# Antibody substitutions against the neuronal cell adhesion molecule

The target is an Ig-like domain of human neuronal cell adhesion molecule, whose residues are written without a prefix: PTWIVKQPEYAVVQRGSMVSFECKVKHDHTLSLTVLWLKDNRELPSDERFTVDKDHLVVADVSDDDSGTYTCVANTTLDSVSASAVLS

The starting antibody Fv has heavy (H:) and light (L:) chains, each numbered sequentially: VH: EVQLVESGGGVVQPGGSLRLSCAASGFQFNQFELSWIRQAPGKGLEWVSGIDGDGDYIYYRDSVKGRFTISRDNSRKTLYLQMNSLRAEDTAVYYCARGGAGIGFIIAFAYWGQGTTVTVSS VL: DIVMTQTPLSLPVTPGEPASISCRSNQDLVNNDGNNLLEWYLQKPGQSPRLLIYKASDRYSGVPDRFSGSGAGTDFTLRISRVEAEDVGVYYCMQTLQRPYTFGQGTKVDIK

Predicted structure:
């Protein structure tokens, strides 16, 4: 079974700063794992300020438009889990 | 907007090699599993190979194992299919496809390229 | 490998009338979360395939509501409530429960 070992955490940051969300997942290693990051349940913008790297989502040069709920989704063919954190 | 553009198709003799490329734009490339799906002339769709976002999990249909190698270069946002020891039955249009984004498991090929044609003939 | 069987393979239709396509798998497509990992695609002449339905019954964004999917386990149906001329093409079901992902043979829908 799939489960989230470390969830992303709520963040309050000032305009222009950088924020990082972490999502660590434990899963059955016989199954491929897909980890996706969503903003407000939608696919992330194709903006260079957004970097998805291993267990992290980094948002650089934060603007007011970046506020919202960020969700990591961990999928295998057998099951799915997710966790969310708010950026304000 | 999400775009997938295949290239590298052509005419080759049996036993030959070709390398297909799929140039991607408009999305966070390294998040998504990508697949090659082919369609022989007048025939149905056939999934060929897939690779996860990090390249850690690689899958092939049995008929291409040992002959085809899927790979990706996340810095160049490009998916590849190296095809060796080509046979007549590999003749097809080859599509690059990406799944949708969503909560729950979705390998729902929401985005497809236009395809590139591979013809293996003597 | 999971075998997907579509019926009929050819389906002549009259615009304005309903149509149904059946897809059967040789094993249960339900995952541990209770989702049926069955998808429907339409390939119009000369085009790449287009996703219609995922998780057996969920309509993908931008797909007209005349398309609906139903079924569970091993038996699935795509319904078109009122066929339009633009709906001609080949419809495929596909399972994503396990790799290799496998398609049905296709159902060619054409105007009578």
């Amino acid at each position: 079974p799939t489960w989230i070992v470390k969830q992303p955490e709520y963040a309050v940051v000032q305009r222009g700063s950088m924020v990082s969300f972490e999502c660590k997942v434990k899963h059955d290693h016989t199954l491929s794992l897909t980890v996706l990051w969503l903003k407000d349940n939608r696919e992330l913008p194709s903006d260079e300020r957004f970097t998805v790297d291993k267990d992290h989502l980094v948002v650089a040069d934060v603007s007011d438009d970046d506020s919202g709920t960020y969700t990591c989704v961990a999928n295998t063919t057998l099951d799915s889990v997710s966790a969310s954190a708010v950026l304000s | 907007e999400v775009q997938l553009v295949e290239s590298g198709g052509g005419v080759v003799q049996p036993g030959g090699s070709l390398r297909l490329s799929c140039a991607a734009s408009g999305f966070q490339f390294n998040q998504f599993e990508l697949s090659w799906i082919r369609q022989a002339p007048g025939k149905g769709l056939e999934w060929v190979s897939g690779i996860d976002g990090d390249g850690d999990y690689i899958y092939y249909r049995d008929s291409v194992k040992g002959r085809f190698t899927i790979s990706r270069d996340n810095s160049r946002k490009t998916l590849y299919l190296q095809m060796n020891s080509l046979r007549a039955e590999d003749t097809a249009v080859y599509y690059c496809a990406r799944g949708g984004a969503g909560i729950g498991f979705i390998i729902a090929f929401a985005y497809w390229g236009q395809g590139t044609t591979v013809t293996v003939s003597s | 490998d999971i075998v997907m069987t579509q019926t009929p393979l050819s389906l002549p239709v009259t615009p304005g009338e309903p149509a149904s396509i059946s897809c059967r798998s040789n094993q249960d497509l339900v995952n541990n979360d209770g989702n049926n990992l069955l998808e429907w695609y339409l390939q119009k002449p000369g085009q790449s395939p287009r996703l219609l339905i995922y998780k057996a019954s969920d309509r993908y964004s931008g797909v007209p509501d005349r398309f609906s999917g139903s079924g569970a386990g091993t038996d699935f149906t795509l319904r078109i409530s009122r066929v339009e001329a633009e709906d001609v093409g080949v419809y495929y079901c596909m399972q994503t429960l396990q790799r290799p992902y496998t398609f049905g043979q296709g159902t060619k829908v054409d105007i009578k």

All structures and binding effects here are computed, and only experiment could confirm them.

## H:Y57G and H:G104K

When H:Y57G and H:G104K are evaluated together, the predicted effect on binding is strongly unfavorable. In the starting design, H:Y57 in CDR-H2 hydrogen-bonds to the backbone of target H29 and lies against L31 and S32, while the backbone of H:G104 in CDR-H3 bonds to N75 and S80. Glycine removes the ring, and lysine adds bulk where the main chain approaches the target. Either could hurt, but the mutant has no reliable pose to inspect.

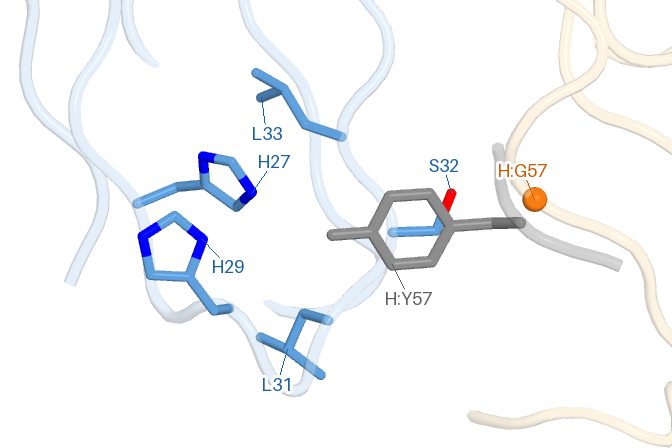
H:Y57G near target H29, L31 and S32, with the old side chain gray, the new one orange and the target blue. Each close-up shows one of several predicted models, with close polar atoms joined by dashes; only those that persist from model to model count as bonds in the text.

## L:D33Y and L:L37F

With L:D33Y and L:L37F, both in CDR-L1, the complex is predicted to weaken sharply. L:D33 rests against target D79 and hydrogen-bonds to the S80 backbone, whereas L:L37 only grazes T77. Two aromatic rings may be too much for this loop, though the model cannot place the mutant with confidence.

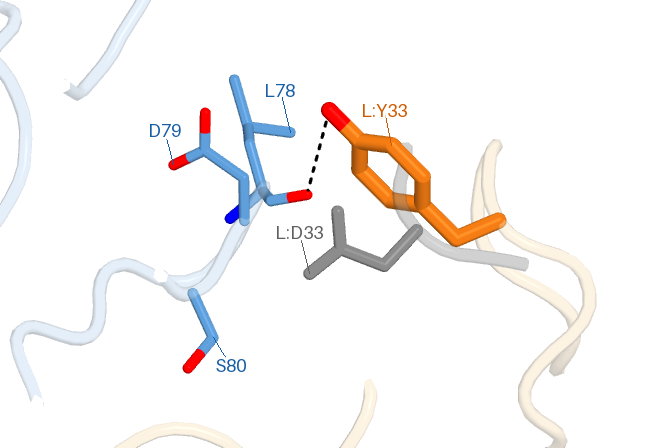
L:D33Y beside target L78, D79 and S80.

## L:N32I and L:R99S

In the L:N32I, L:R99S mutant, modelled binding is much weaker than in the working design, still the starting antibody. L:N32 packs against target L78 and shares a main-chain hydrogen bond with it. L:R99, in CDR-L3, just brushes S32 and T77. Isoleucine keeps the backbone groups, but its branched side chain may disfavor the loop shape that presents them. No dependable pose is available to check this.

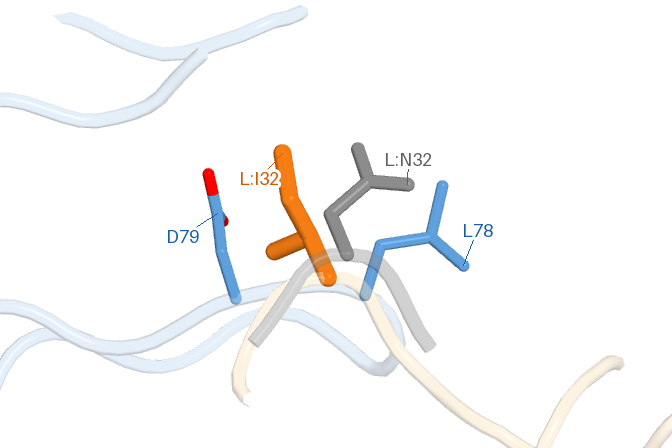
L:N32I beside target L78 and D79.

## H:G104H and L:D33L

For H:G104H with L:D33L, the prediction is highly unfavorable, and the binding mode is uncertain. Both original residues hydrogen-bond to target S80, one from each chain. Histidine may crowd the close approach of CDR-H3, and leucine has no polar side-chain group to offer the S80 backbone.

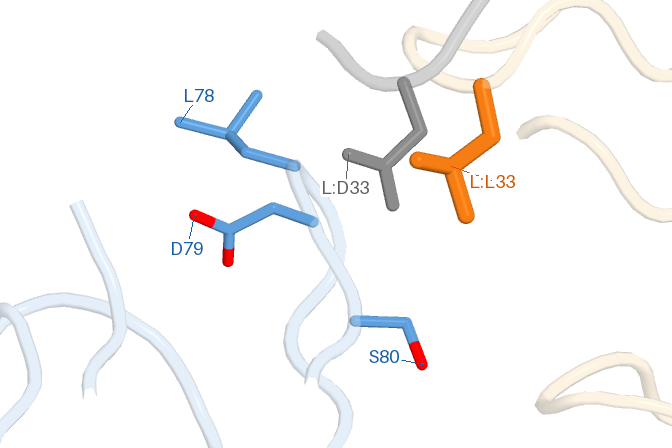
L:D33L next to target L78, D79 and S80.

## H:Y59N and L:D33H

Evaluating H:Y59N with L:D33H gives a predicted large loss of binding. Asparagine takes away the CDR-H2 ring that covers target S32. Histidine can still form hydrogen bonds, but has a different reach and shape from the aspartate beside D79 and S80. Without a trustworthy pose, the cost cannot be assigned to either.

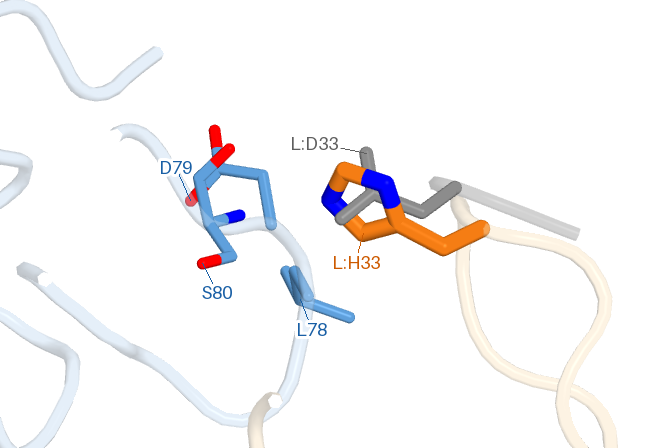
L:D33H with target L78, D79 and S80.

## L:N31D and L:R99K

Owing to L:N31D and L:R99K, the complex is expected to weaken greatly, and no convincing pose emerges. L:N31 hydrogen-bonds to the backbone of target T77 and L78 and packs against L78. Aspartate has nearly the same shape, but cannot donate a hydrogen bond and adds negative charge near D79. That seems likelier to matter than a charge-preserving swap at the peripheral L:R99, although the two are not separated.

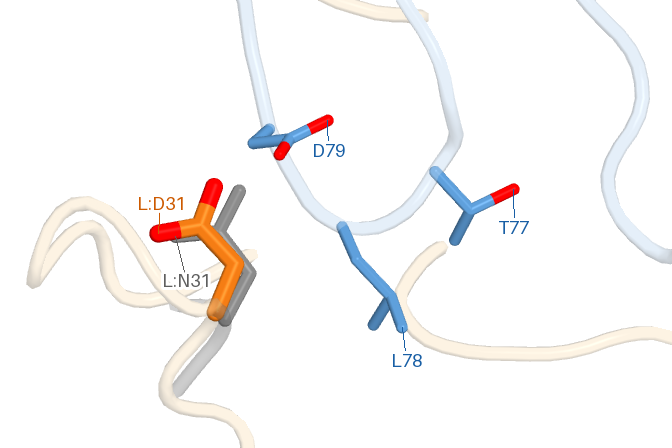
L:N31D near target T77, L78 and D79.

## H:Y57W and H:Y59W

With H:Y57W and H:Y59W, predicted binding is stronger than in the working design. H:W57 gives up the hydrogen bond to target H29 but spreads across T30 as well as L31 and S32. H:W59 covers S32, as the tyrosine did. The broader indole rings probably bury more of this target loop, enough to outweigh the lost bond. Both substitutions enter the working design.

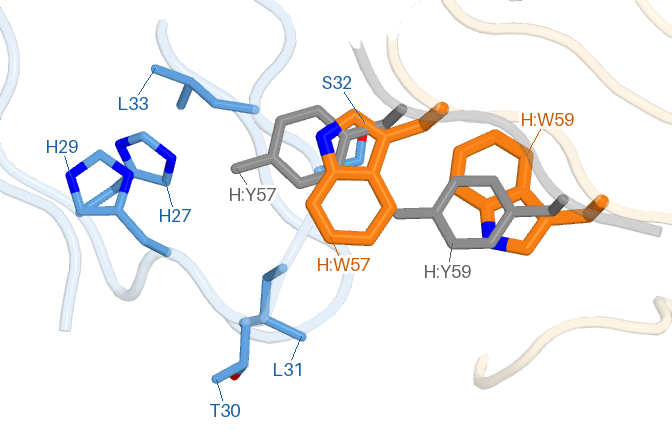
H:Y57W and H:Y59W along the target stretch from H29 to L33.

## H:I103V and L:D33E

For H:I103V with L:D33E, the computed effect is unfavorable. H:I103 in CDR-H3 packs against the target strand residues V73 and S82, whereas the shorter valine only skims L38, N41 and V73.

In the current working design, L:D33 also has a main-chain hydrogen bond with L78 and sits close to the like charge of D79. Glutamate eases that close approach and keeps the D79 packing and S80 bond, but loses the bond to L78. Looser contact at either site could explain the decline.

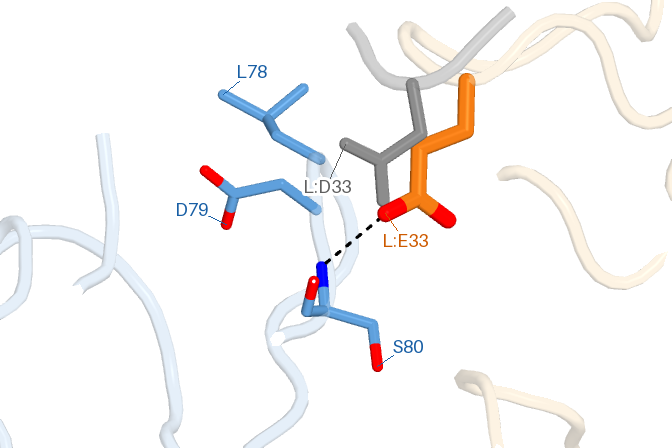
L:D33E beside target L78, D79 and S80.

## L:N31S and L:N32L

Assessed as a pair, L:N31S and L:N32L are predicted to be very unfavorable. Serine still touches target L78 but loses the hydrogen bonds to the T77 and L78 backbone, presumably because it is too short. L:L32 keeps both the packing and the main-chain bond of the asparagine. The visible damage is thus at L:31, though a cost from leucine cannot be excluded.

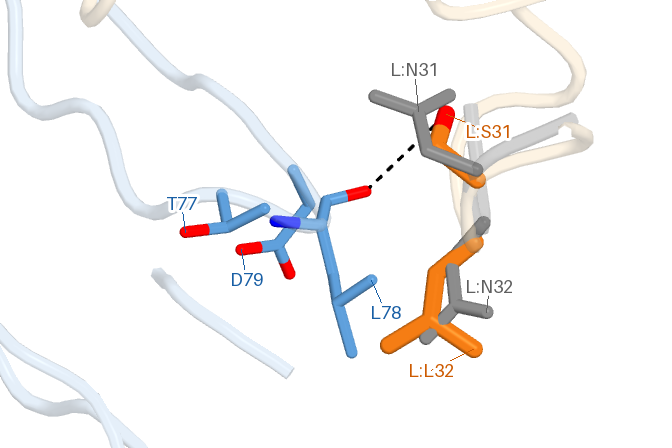
L:N31S and L:N32L against target T77, L78 and D79.

## H:W57Y and L:D33E

With H:W57Y and L:D33E, the modelled complex weakens. The restored tyrosine covers target L31 and S32, but loses T30 without recovering its bond to H29. L:E33 packs against D79 and S80 and keeps the S80 hydrogen bond, yet again lacks the main-chain bond to L78. Each substitution gives up a contact, so both may contribute.

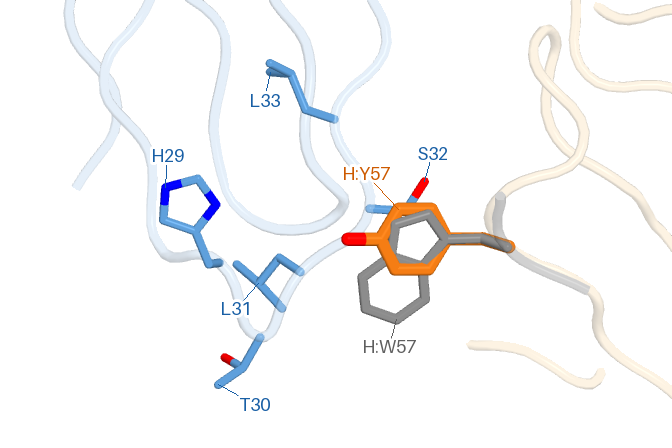
H:W57Y near target H29, T30, L31 and S32.

## H:R98I and L:L97F

In the H:R98I, L:L97F mutant, binding is expected to be far weaker than in the working design. H:R98, at the base of CDR-H3, forms a salt bridge with target E43 that isoleucine cannot replace. L:L97 in CDR-L3 makes only glancing contact with T77. The missing charge is the natural suspect, but the pose is too uncertain to rule out trouble from the phenylalanine.

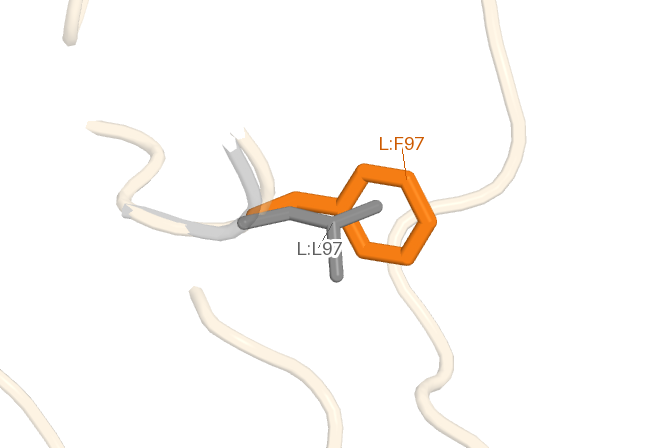
L:L97F, with the mutant overlaid on the earlier design's pose and no target residue near enough to draw.

## H:W57Y and L:R99H

For H:W57Y with L:R99H, the prediction is strongly unfavorable. This time tyrosine regains the bond to target H29, while still losing T30. Histidine grazes T77 just as arginine did. Further away, H:Q28 loses its packing against L44, L:N31 its bond to T77, and L:D33 its main-chain bond to L78. The local changes hardly explain so large a drop, and the scattered losses suggest that the whole antibody sits differently.

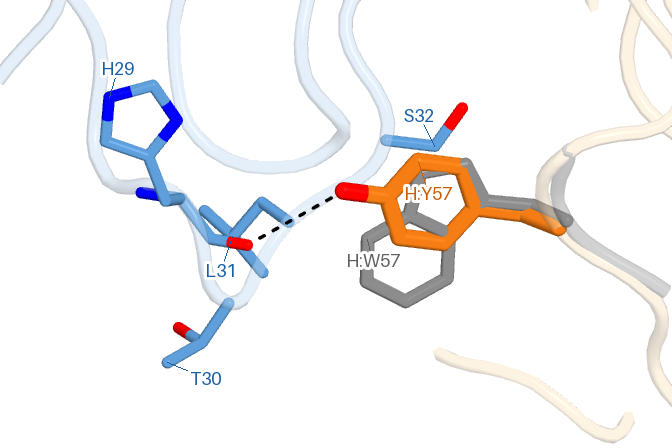
H:W57Y with target H29, T30, L31 and S32.

## H:Q28M and H:F105I

When H:Q28M and H:F105I are evaluated, the predicted effect is favorable. H:Q28 in CDR-H1 lies against target L44 and hydrogen-bonds to the P45 backbone. Methionine trades both for packing against F50, a good partner for a flexible, nonpolar side chain.

In CDR-H3, H:I105 only brushes N75, as the phenylalanine did, but nearby H:I103 now packs against T71. The gain could come from the F50 contact, a resettled CDR-H3, or both. The pair is carried into the working design.

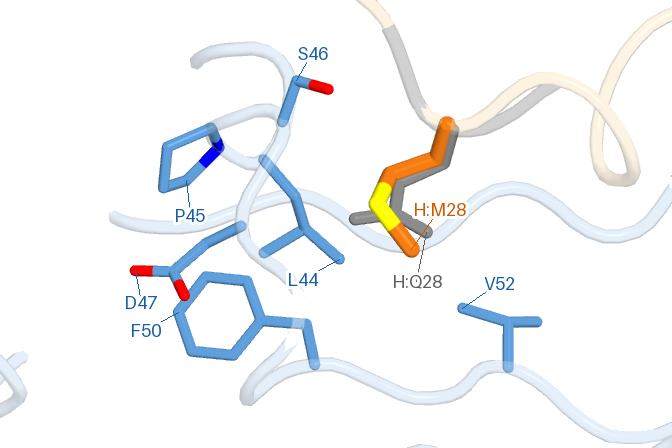
H:Q28M among target L44, P45 and F50.

## H:I103V and L:D33Q

Owing to H:I103V and L:D33Q, the complex is predicted to weaken. Valine loses the packing against target T71 and makes only light contact with L38, V73 and S82. Glutamine removes the like-charge pairing with D79, packs against D79 and S80, and keeps the S80 bond, but the main-chain bond to L78 goes. N75 gains a backbone hydrogen bond from H:I105 and packing from H:I106, which apparently do not make up the difference.

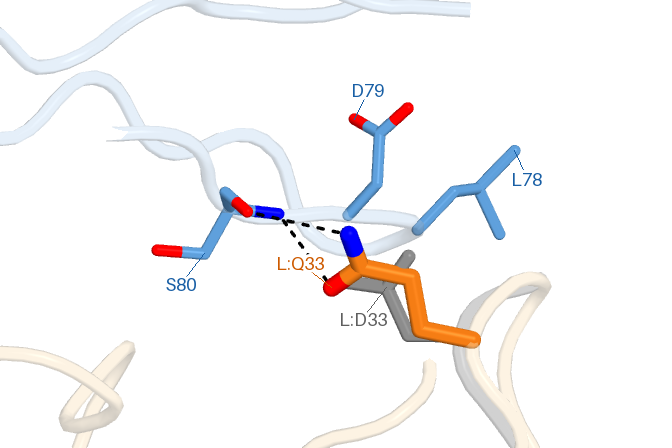
L:D33Q next to target L78, D79 and S80.

## H:W57F and H:A101W

With H:W57F and H:A101W, computed binding is weaker than in the working design. Phenylalanine still reaches target T30, L31 and S32. In CDR-H3, the small H:A101 sits against E43, while tryptophan lies on the hydrophobic strand residues L36, L38 and V73 instead. H:D52 gains a hydrogen bond to S32, and L:D33 loses its main-chain bond to L78. The contacts look reasonable and do not clearly explain the result. The smaller ring at H:57 may bury less, or the bulk at H:101 may shift the fit.

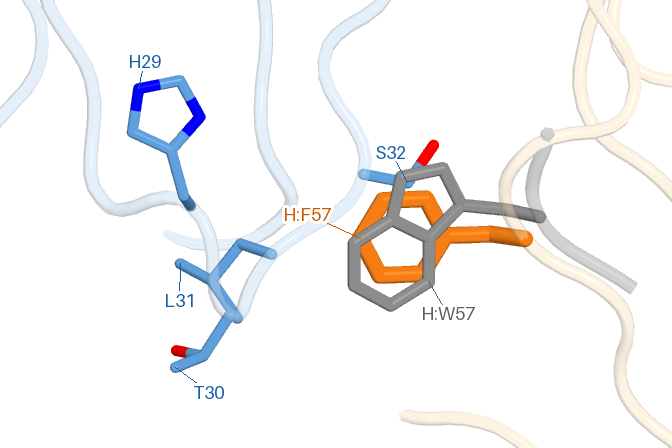
H:W57F against target T30, L31 and S32.

## H:N30L and H:R98Y

For H:N30L with H:R98Y, the predicted effect is severely unfavorable, with no well-defined pose. H:N30 in CDR-H1 hydrogen-bonds to the backbone of target V52, which a leucine side chain cannot do. Tyrosine at H:98 lacks the positive charge that pairs with E43. Two polar anchors are removed at once, and either might account for the loss.

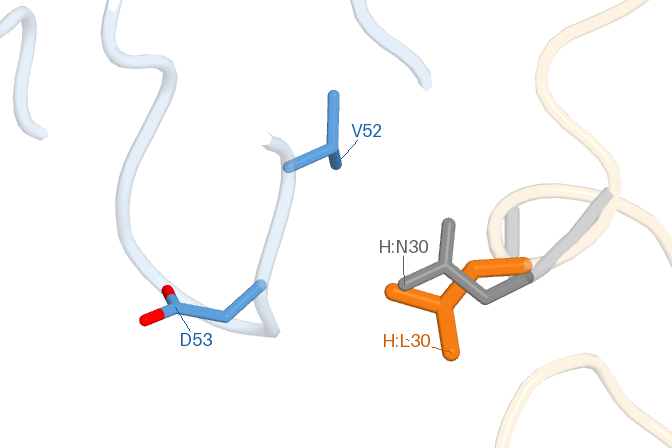
H:N30L near target V52 and D53.

## The resulting design

The best design carries H:Q28M, H:Y57W, H:Y59W and H:F105I on an unchanged light chain. It is predicted to bind far better than the starting antibody, with moderate confidence in the modelled interface.

Its sequence is: VH: EVQLVESGGGVVQPGGSLRLSCAASGFMFNQFELSWIRQAPGKGLEWVSGIDGDGDWIWYRDSVKGRFTISRDNSRKTLYLQMNSLRAEDTAVYYCARGGAGIGIIIAFAYWGQGTTVTVSS VL: DIVMTQTPLSLPVTPGEPASISCRSNQDLVNNDGNNLLEWYLQKPGQSPRLLIYKASDRYSGVPDRFSGSGAGTDFTLRISRVEAEDVGVYYCMQTLQRPYTFGQGTKVDIK

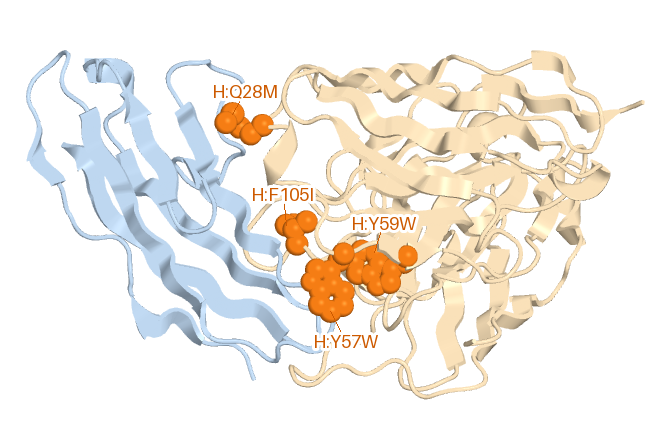
The final complex, with the target pale blue, the antibody pale orange and the side chains that differ from the start as orange spheres.

## What this target wants

Every substitution was made as part of a pair, so preferences at single positions are inferences. The predictions favor broad aromatic rings over target T30, L31 and S32, with tryptophan at H:57 and H:59 the best combination tried. They also favor methionine at H:28 against F50, together with isoleucine at H:105, and an isoleucine at H:103 to reach the strand surface at T71.

Around this packing, they favor keeping the polar anchors. H:R98 supplies a positive charge for E43, with the small H:A101 alongside. H:N30 and H:Q31 bond to the backbone of V52 and W37, while H:Q31 and H:F32 cover L36. In the light chain, the short polar side chains and backbone of L:N31, L:N32 and L:D33 hold the target from T77 to S80. Aspartate remains preferred at L:33 despite the neighboring D79, since every mutant that replaces it is predicted to bind less well.

The changes to avoid, on these predictions, are smaller side chains at H:57, H:59 or H:103, added bulk at H:101 or H:104, loss of the charge at H:98, and replacement of the residues whose side chains hydrogen-bond to the V52 and T77–S80 backbone.